# Substitutions in a minibinder against an ASCH domain-containing protein

The target, an ASCH domain-containing protein: MSNALPELKLTNANFELALKGRKLTSVRLGHKDIAPGLCELVNVETDQKKTINIWYVNRCLLSDLELNDARLDGFNTVEDLKAELRRCYRRFIEDREPVTQVHFDLVADEKVA

The starting minibinder, 69 residues long: QYMIEISANGNEFEVTSEAIIDIIMRQVRRYERPAEEIIKEMNISEESKKILIEFYKEKEREELLKKLQ

Predicted starting complex, target first:
């Protein structure tokens, strides 16, 4: 028997970026025990859900993230990404803190054409 | 800059080669992990893994040539 899919929770703004294909990663504080595979992306503000496929999990330090990482995460700059993390976790986050960079792709919905 | 089409679990999506290769190079450099090991961890098709290995090697060669100049 399969268990319910693990969940990855996002703010509404970040969830919408993911649905538009503009956010291809989610950066999480800490070295999380996240594995590749199917997952439910959850909009914490609207309770919308979208099935995603996690294809790569990169464990590193916040200081390792550069401009390209920020762009993959839906931001124009690393400072914008860091500001969003601080807002989401409600604290200052130091550059040496461990992070988990989750790479995902949207699972296609059933076609209706 | 190149867009790499990556297939995973029957899905196709695009990422820039620059972004993914930069991440791999940082992991290799900072954590002393072979690029092939990092790419092997990815849940993507074997064809996509071969493509990433090719782009990684080309970028690695470019970086080496810059050091020689």
């Amino acid at each position: 028997m399969s268990n319910a899919l693990p969940e990855l929770k996002l703010t509404n703004a970040n969830f919408e970026l993911a649905l538009k294909g503009r956010k291809l990663t989610s950066v999480r504080l800490g070295h999380k025990d996240i594995a590749p595979g199917l997952c439910e992306l959850v909009n914490v503000e609207t309770d919308q859900k979208k099935t995603i496929n996690i294809w790569y999990v990169n464990r590193c330090l916040l200081s390792d993230l550069e401009l390209n990482d920020a762009r993959l995460d839906g931001f124009n700059t690393v400072e914008d990404l860091k500001a969003e993390l601080r807002r989401c976790y409600r604290r200052f986050i130091e550059d040496r803190e461990p992070v988990t960079q989750v790479h995902f792709d949207l699972v296609a919905d059933e076609k209706v054409a | 800059q190149y867009m790499i089409e990556i297939s995973a679990n029957g899905n196709e999506f695009e990422v820039t080669s620059e972004a993914i290769i930069d991440i791999i190079m940082r992991q290799v450099r900072r954590y002393e992990r072979p690029a092939e090991e990092i790419i092997k961890e990815m849940n993507i098709s074997e064809e996509s893994k071969k493509i990433l290995i090719e782009f990684y090697k080309e970028k690695e060669r470019e970086e080496l040539l810059k050091k020689l100049q």

The site has two parts. The target's Trp55 and Tyr56 form an aromatic patch on a strand, covered by hydrophobic binder side chains. Nearby, the binder's first helix meets a more polar target surface that includes Asn58, Asp64, Asn68 and Asp69.

All structures and outcomes here are computed, and none rests on a binding measurement. Each variant is compared with its parent, the best design so far.

## I20Y and N43M

Binder residues Ile20 and Asn43 both rest against target Trp55, and Asn43 also forms a backbone hydrogen bond with it. With tyrosine and methionine in their places, the variant ranks worse. Its binding geometry is uncertain, though crowding around the tryptophan is a possible cause.

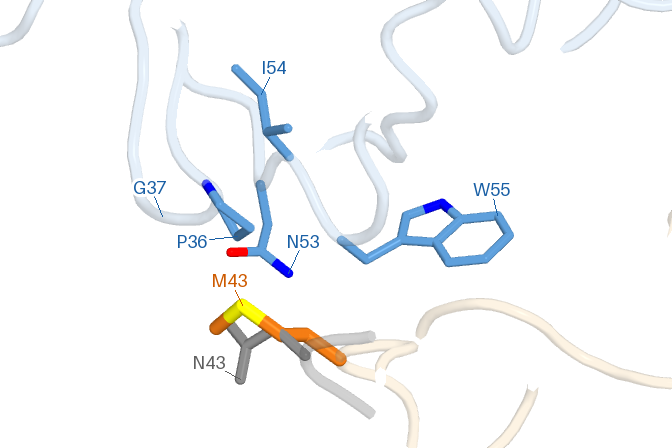
N43M, with the old side chain gray, the new one orange, and target residues including Pro36, Asn53 and Trp55 blue. In every panel, a dashed line is a polar contact in that particular model; a bond that most other predictions lack is treated as absent in the text.

## E18F and I38Y

Aromatic rings replace binder Glu18, which grazes target Asn68, and binder Ile38, which lies against target Tyr56. Predicted affinity is lower. The complex cannot be modelled reliably, and either substitution could be responsible.

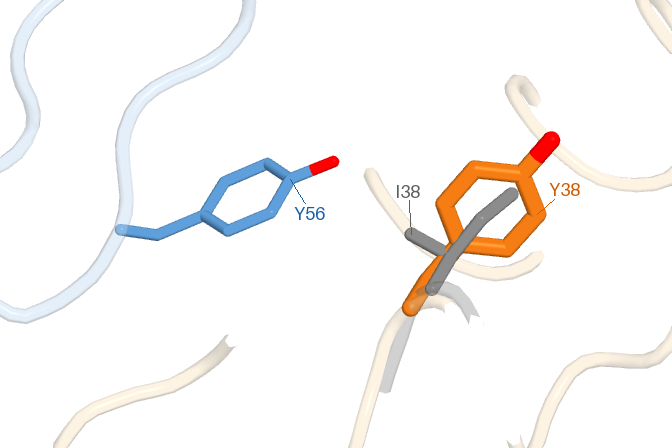
I38Y beside target Tyr56.

## N11K

Asn11, on the binder's second strand, only brushes target Val107. Lysine here is predicted to be damaging. No dependable structure results, and so marginal an original contact does not explain the loss.

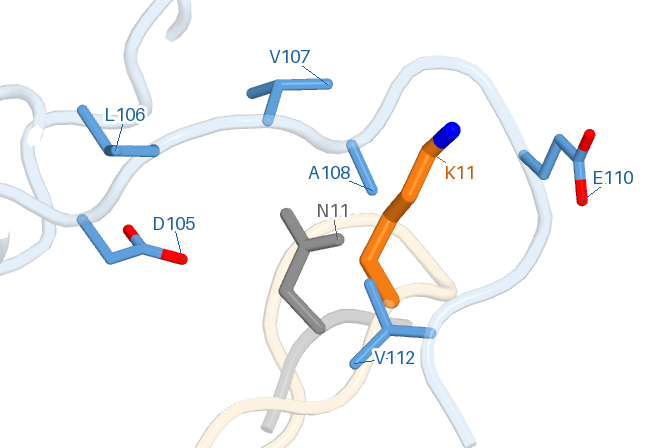
N11K near target Asp105, Val107 and Glu110.

## I23Y, Q27I, I38L and M42L

Binder Ile23 lightly touches the polar surface, and Gln27 hydrogen-bonds to target Asn58, while binder Ile38 and Met42 cover the aromatic patch. Replacing all four gives a variant that ranks far worse and has no clear placement. Isoleucine cannot make glutamine's side-chain hydrogen bond, which may be part of the cost.

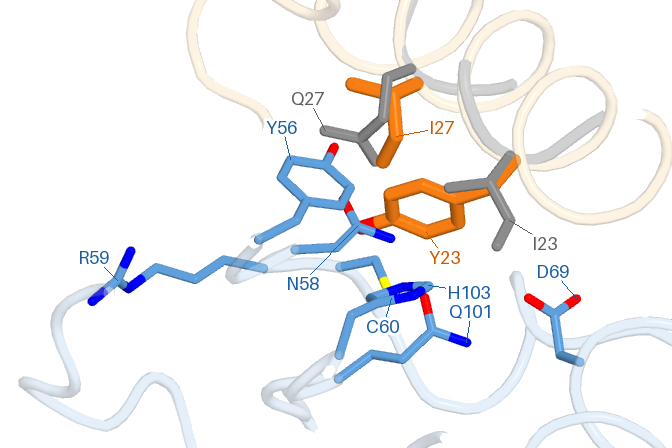
I23Y and Q27I overlaid on the parent's pose, near target Tyr56, Asn58 and Asp69.

## M42I

From a binder loop, Met42 reaches both Trp55 and Tyr56 of the target. Isoleucine greatly reduces predicted binding and leaves the pose uncertain. Both residues are hydrophobic, so shape probably matters: methionine is long and flexible, whereas isoleucine branches next to the backbone.

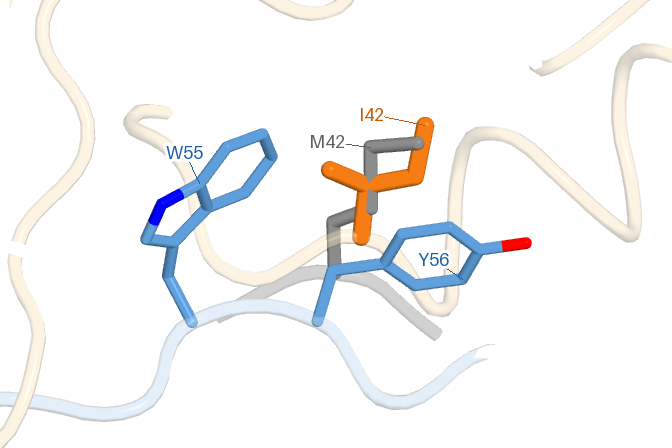
M42I overlaid on the parent's pose, with target Trp55 and Tyr56.

## A8V

Valine adds bulk at Ala8, a binder loop residue just within reach of target Asn53. The variant ranks worse. Without a trustworthy model of the complex, the cause remains open.

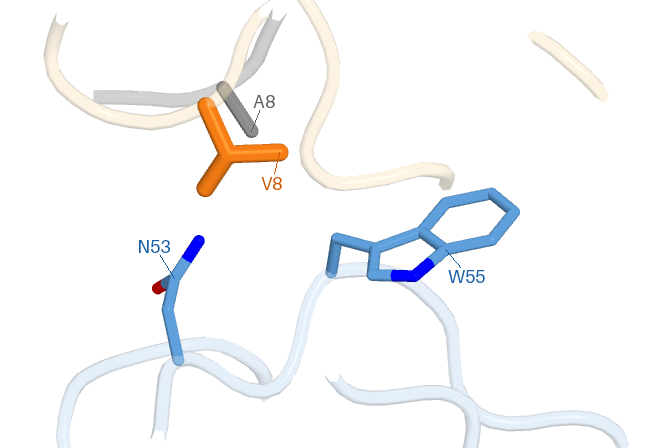
A8V overlaid on the parent's pose, with target Asn53 and Trp55.

## Q27L and M42L

Leucines replace binder Gln27, the partner of target Asn58, and binder Met42 on the aromatic patch. Predicted affinity is much lower, and the binder's position is unresolved. Losing the amide and introducing a branched side chain at position 42 could both contribute.

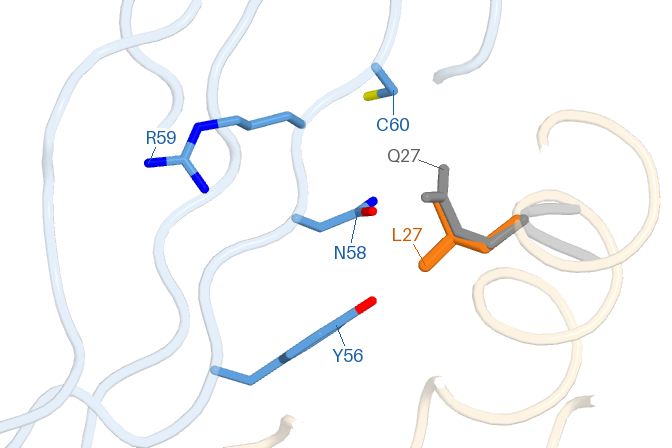
Q27L overlaid on the parent's pose, near target Asn58 and Arg59.

## I38V

Valine removes one carbon from Ile38, which sits in the binder's second helix against target Tyr56. Predicted binding is reduced. The new contacts are uncertain, but the shorter side chain may reach the ring less well.

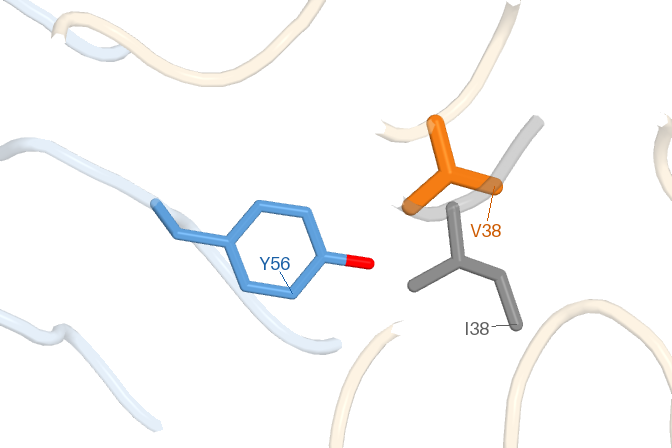
I38V next to target Tyr56.

## T16P

Binder Thr16, in the second strand and shortly before the first helix, has no consistent target contact. With proline here, the variant ranks far better and becomes the parent.

Pro16 nestles against target Leu24 and Leu72, and binder Arg26 gains packing against target Asp64. The nonpolar ring probably helps by covering the leucines. Proline also restricts the backbone, which may hold this segment in a suitable shape.

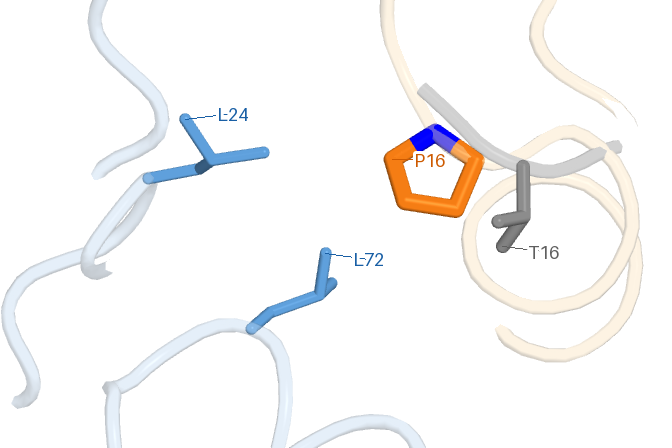
T16P with target Leu24 and Leu72.

## N11K, F13Y, A19S and I23N

In this parent, binder Asn11 has no regular partner, and Phe13 contacts target Trp55 and Asp105. Binder Ala19 meets target Asn68 and Leu72, and binder Ile23 meets target Asp69. Together, the substitutions are predicted to be severely damaging, with no reliable pose. Added polarity at packed positions is a plausible cause.

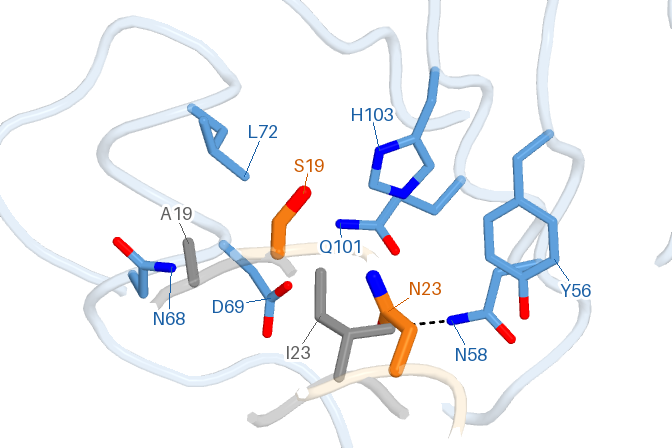
I23N and A19S near target Asn68, Asp69 and Leu72.

## M42Y

Tyrosine replaces binder Met42, which spans target Trp55 and Tyr56. This variant ranks far worse. The new ring packs against the tryptophan only, and binder Ile23, Arg26 and Gln27 lose packing on the polar surface. A rigid ring in this loop may shift the first helix as well.

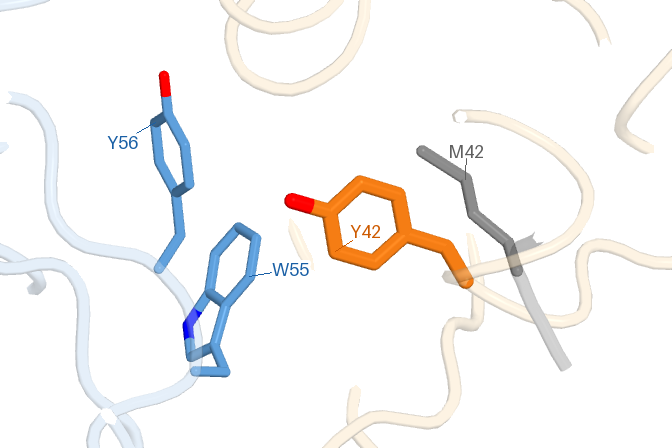
M42Y at target Trp55 and Tyr56, with the parent binder overlaid on the variant's pose.

## N9L, R30D, I38Y and M42D

Binder Asn9 hydrogen-bonds to target Asn53, binder Arg30 forms a salt bridge with target Asp64, and binder Ile38 and Met42 lie on the aromatic patch. Predicted affinity falls steeply when all four change. No pose is dependable, but both aspartates look unsuitable: one would face another acid, and the other would put charge against aromatic rings.

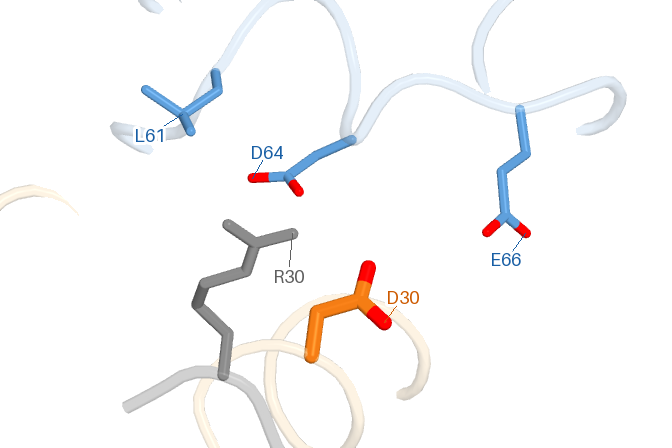
R30D overlaid on the parent's pose, near target Leu61, Asp64 and Glu66.

## R30K and E41W

Binder Arg30 pairs with target Asp64, while Glu41, in the binder's second helix, skims target Tyr56. With lysine and tryptophan, predicted binding is improved, and both substitutions are carried forward.

Lys30 preserves the salt bridge, and Trp41 makes no lasting target contact. Binder Arg26 moves its packing from target Asp64 to Glu66, forming a salt bridge there. Better charge pairing may explain the gain, but neither substitution can be credited alone.

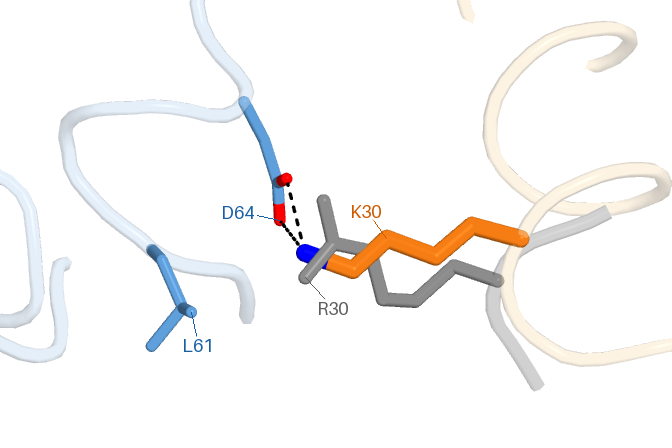
R30K with target Leu61 and Asp64.

## E5L, I23R, E32G and F55A

Binder Ile23 rests on target Asp69, whereas binder Glu5, Glu32 and Phe55 have no persistent target contacts. The variant ranks better, so all four substitutions enter the parent.

Arg23 forms a salt bridge with target Asp69 and hydrogen-bonds to the backbone of target Asp64. Binder Leu5 now touches target Trp55, while binder Gly32 and Ala55 stay outside the interface. In exchange, binder Ile6 and Val15 leave the tryptophan, and binder Asn9 loses its hydrogen bond. A positive charge beside an acid is a likely benefit, although its effect is not isolated.

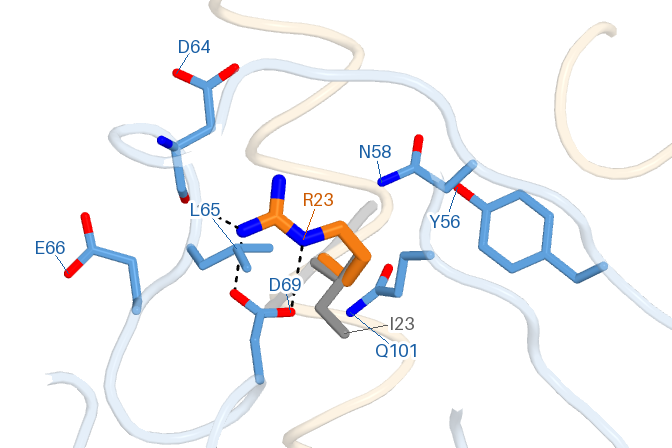
I23R among target Asp64, Glu66 and Asp69.

## F13L

Phe13, on the binder's second strand, lies against target Trp55 and Asp105. Leucine is predicted to be highly damaging. Yet it keeps both partners, and binder Val15 and Ile20 even gain packing on the aromatic patch. The contacts do not explain this result; perhaps a flat ring fits more closely.

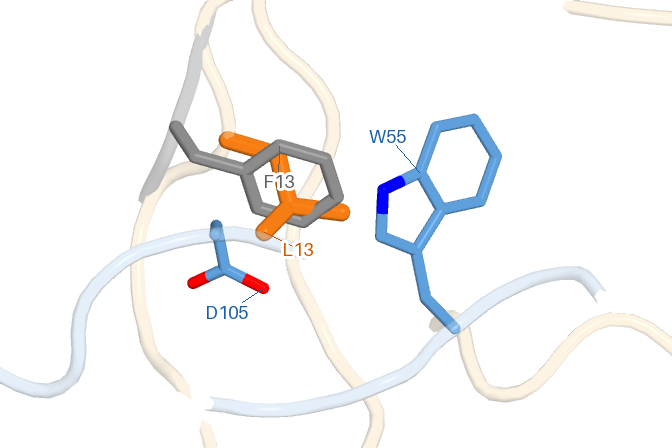
F13L with target Trp55 and Asp105.

## L5S and Q27T

Binder Leu5 touches target Trp55, and binder Gln27 hydrogen-bonds to target Asn58 and the backbone of target Arg59. Shortening both gives much lower predicted affinity and an uncertain pose. Serine probably gives up nonpolar packing, and threonine may fall short of glutamine's partners.

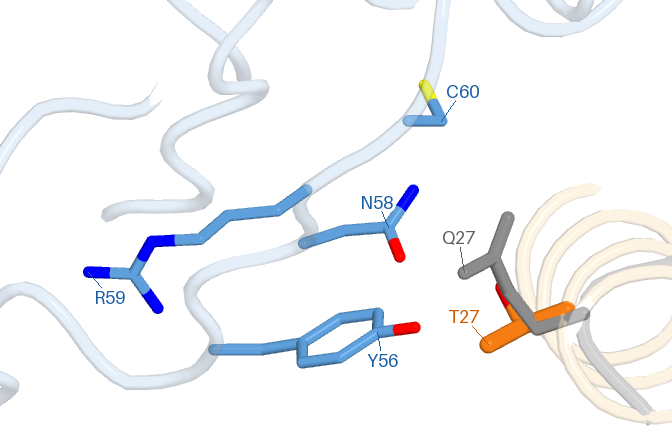
Q27T overlaid on the parent's pose, near target Asn58 and Arg59.

## M42W

Tryptophan takes the place of binder Met42 against target Trp55 and Tyr56. Predicted binding is sharply reduced.

Trp42 reaches both rings, but binder Leu5 and Gln27 lose packing and Arg23 loses its hydrogen bond. Binder Asp22 and Arg26 gain hydrogen bonds, though Asp22 also approaches the like-charged target Glu66. The bulky ring seems to disturb the wider fit.

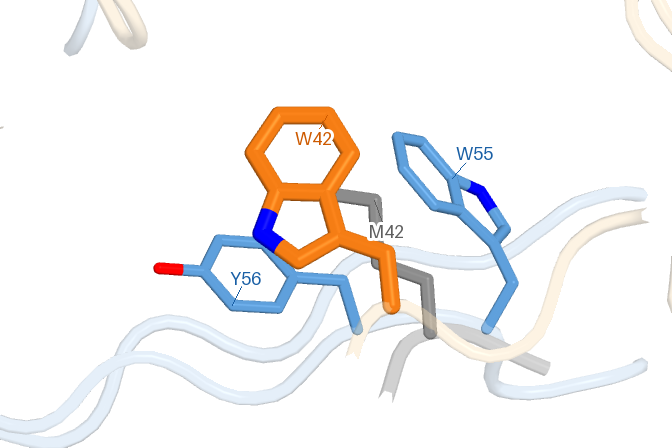
M42W with target Trp55 and Tyr56.

## F13Y

Tyrosine adds only a hydroxyl to binder Phe13, beside target Trp55 and Asp105. The variant ranks far worse and cannot be placed with confidence. Taken with the leucine result, this suggests a space suited to an aromatic ring without a polar tip.

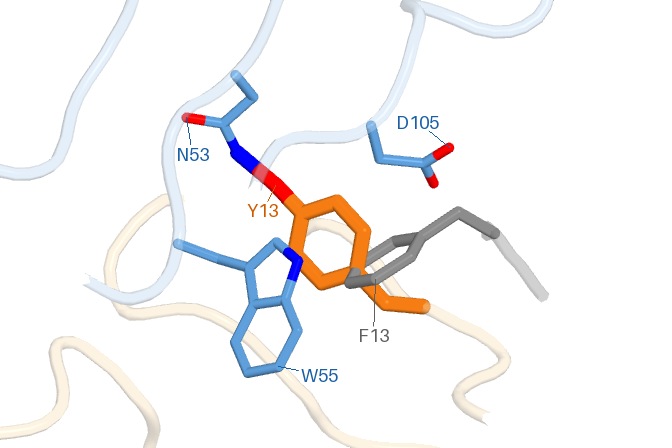
F13Y near target Asn53, Trp55 and Asp105.

## L5I, F13Y, R23Y and K30L

Binder Leu5 and Phe13 contact target Trp55, while binder Arg23 and Lys30 pair with target Asp69 and Asp64. This combination greatly lowers predicted affinity and yields no convincing complex. F13Y is already very damaging alone, and removing the positive charges may add to the cost.

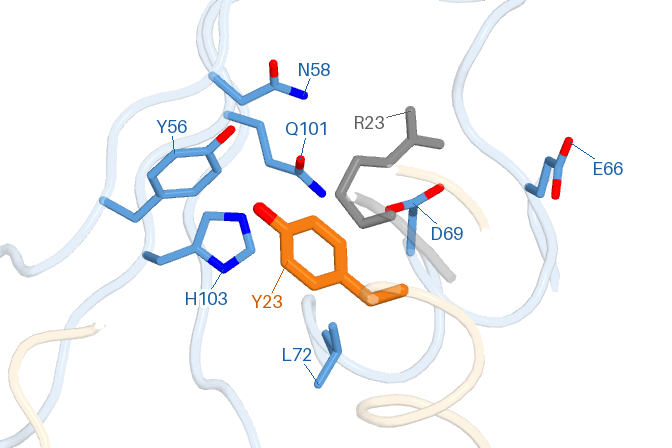
R23Y near target Tyr56, Glu66 and Asp69.

## The resulting design and what the target wants

The best design carries E5L, T16P, I23R, R30K, E32G, E41W and F55A. It ranks far better than the start, and its interface is predicted with confidence.

Its sequence: QYMILISANGNEFEVPSEAIIDRIMRQVRKYGRPAEEIIKWMNISEESKKILIEAYKEKEREELLKKLQ

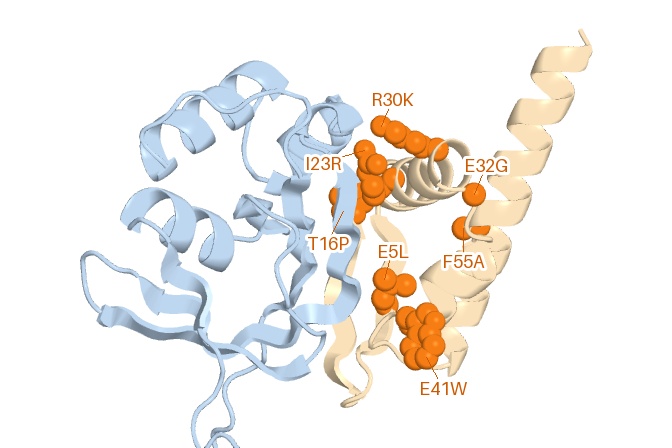
The final complex, with the target pale blue, the binder pale orange, and side chains that differ from the start as orange spheres.

The predictions favor closely fitted nonpolar side chains around target Trp55 and Tyr56. Single substitutions support phenylalanine at binder position 13, isoleucine at 38 and flexible methionine at 42. Binder Leu5, Ile20 and Ile44 complete the cover, and Asn43 supplies a backbone hydrogen bond. Proline at binder position 16, against target Leu24 and Leu72, gives the clearest individual gain.

Opposite target Asp64, Glu66 and Asp69, the favored designs carry long, positive side chains at binder positions 23, 26 and 30, with Gln27 and Tyr31 providing hydrogen bonds. This advice is less certain, because these positions change only in combinations or not at all.

The predictions argue against branching or aromatic bulk at binder position 42, leucine or tyrosine at 13, valine at 8 or 38, and lysine at 11. More tentatively, they disfavor removing the amide at 27 or the positive charges that face the target's acids.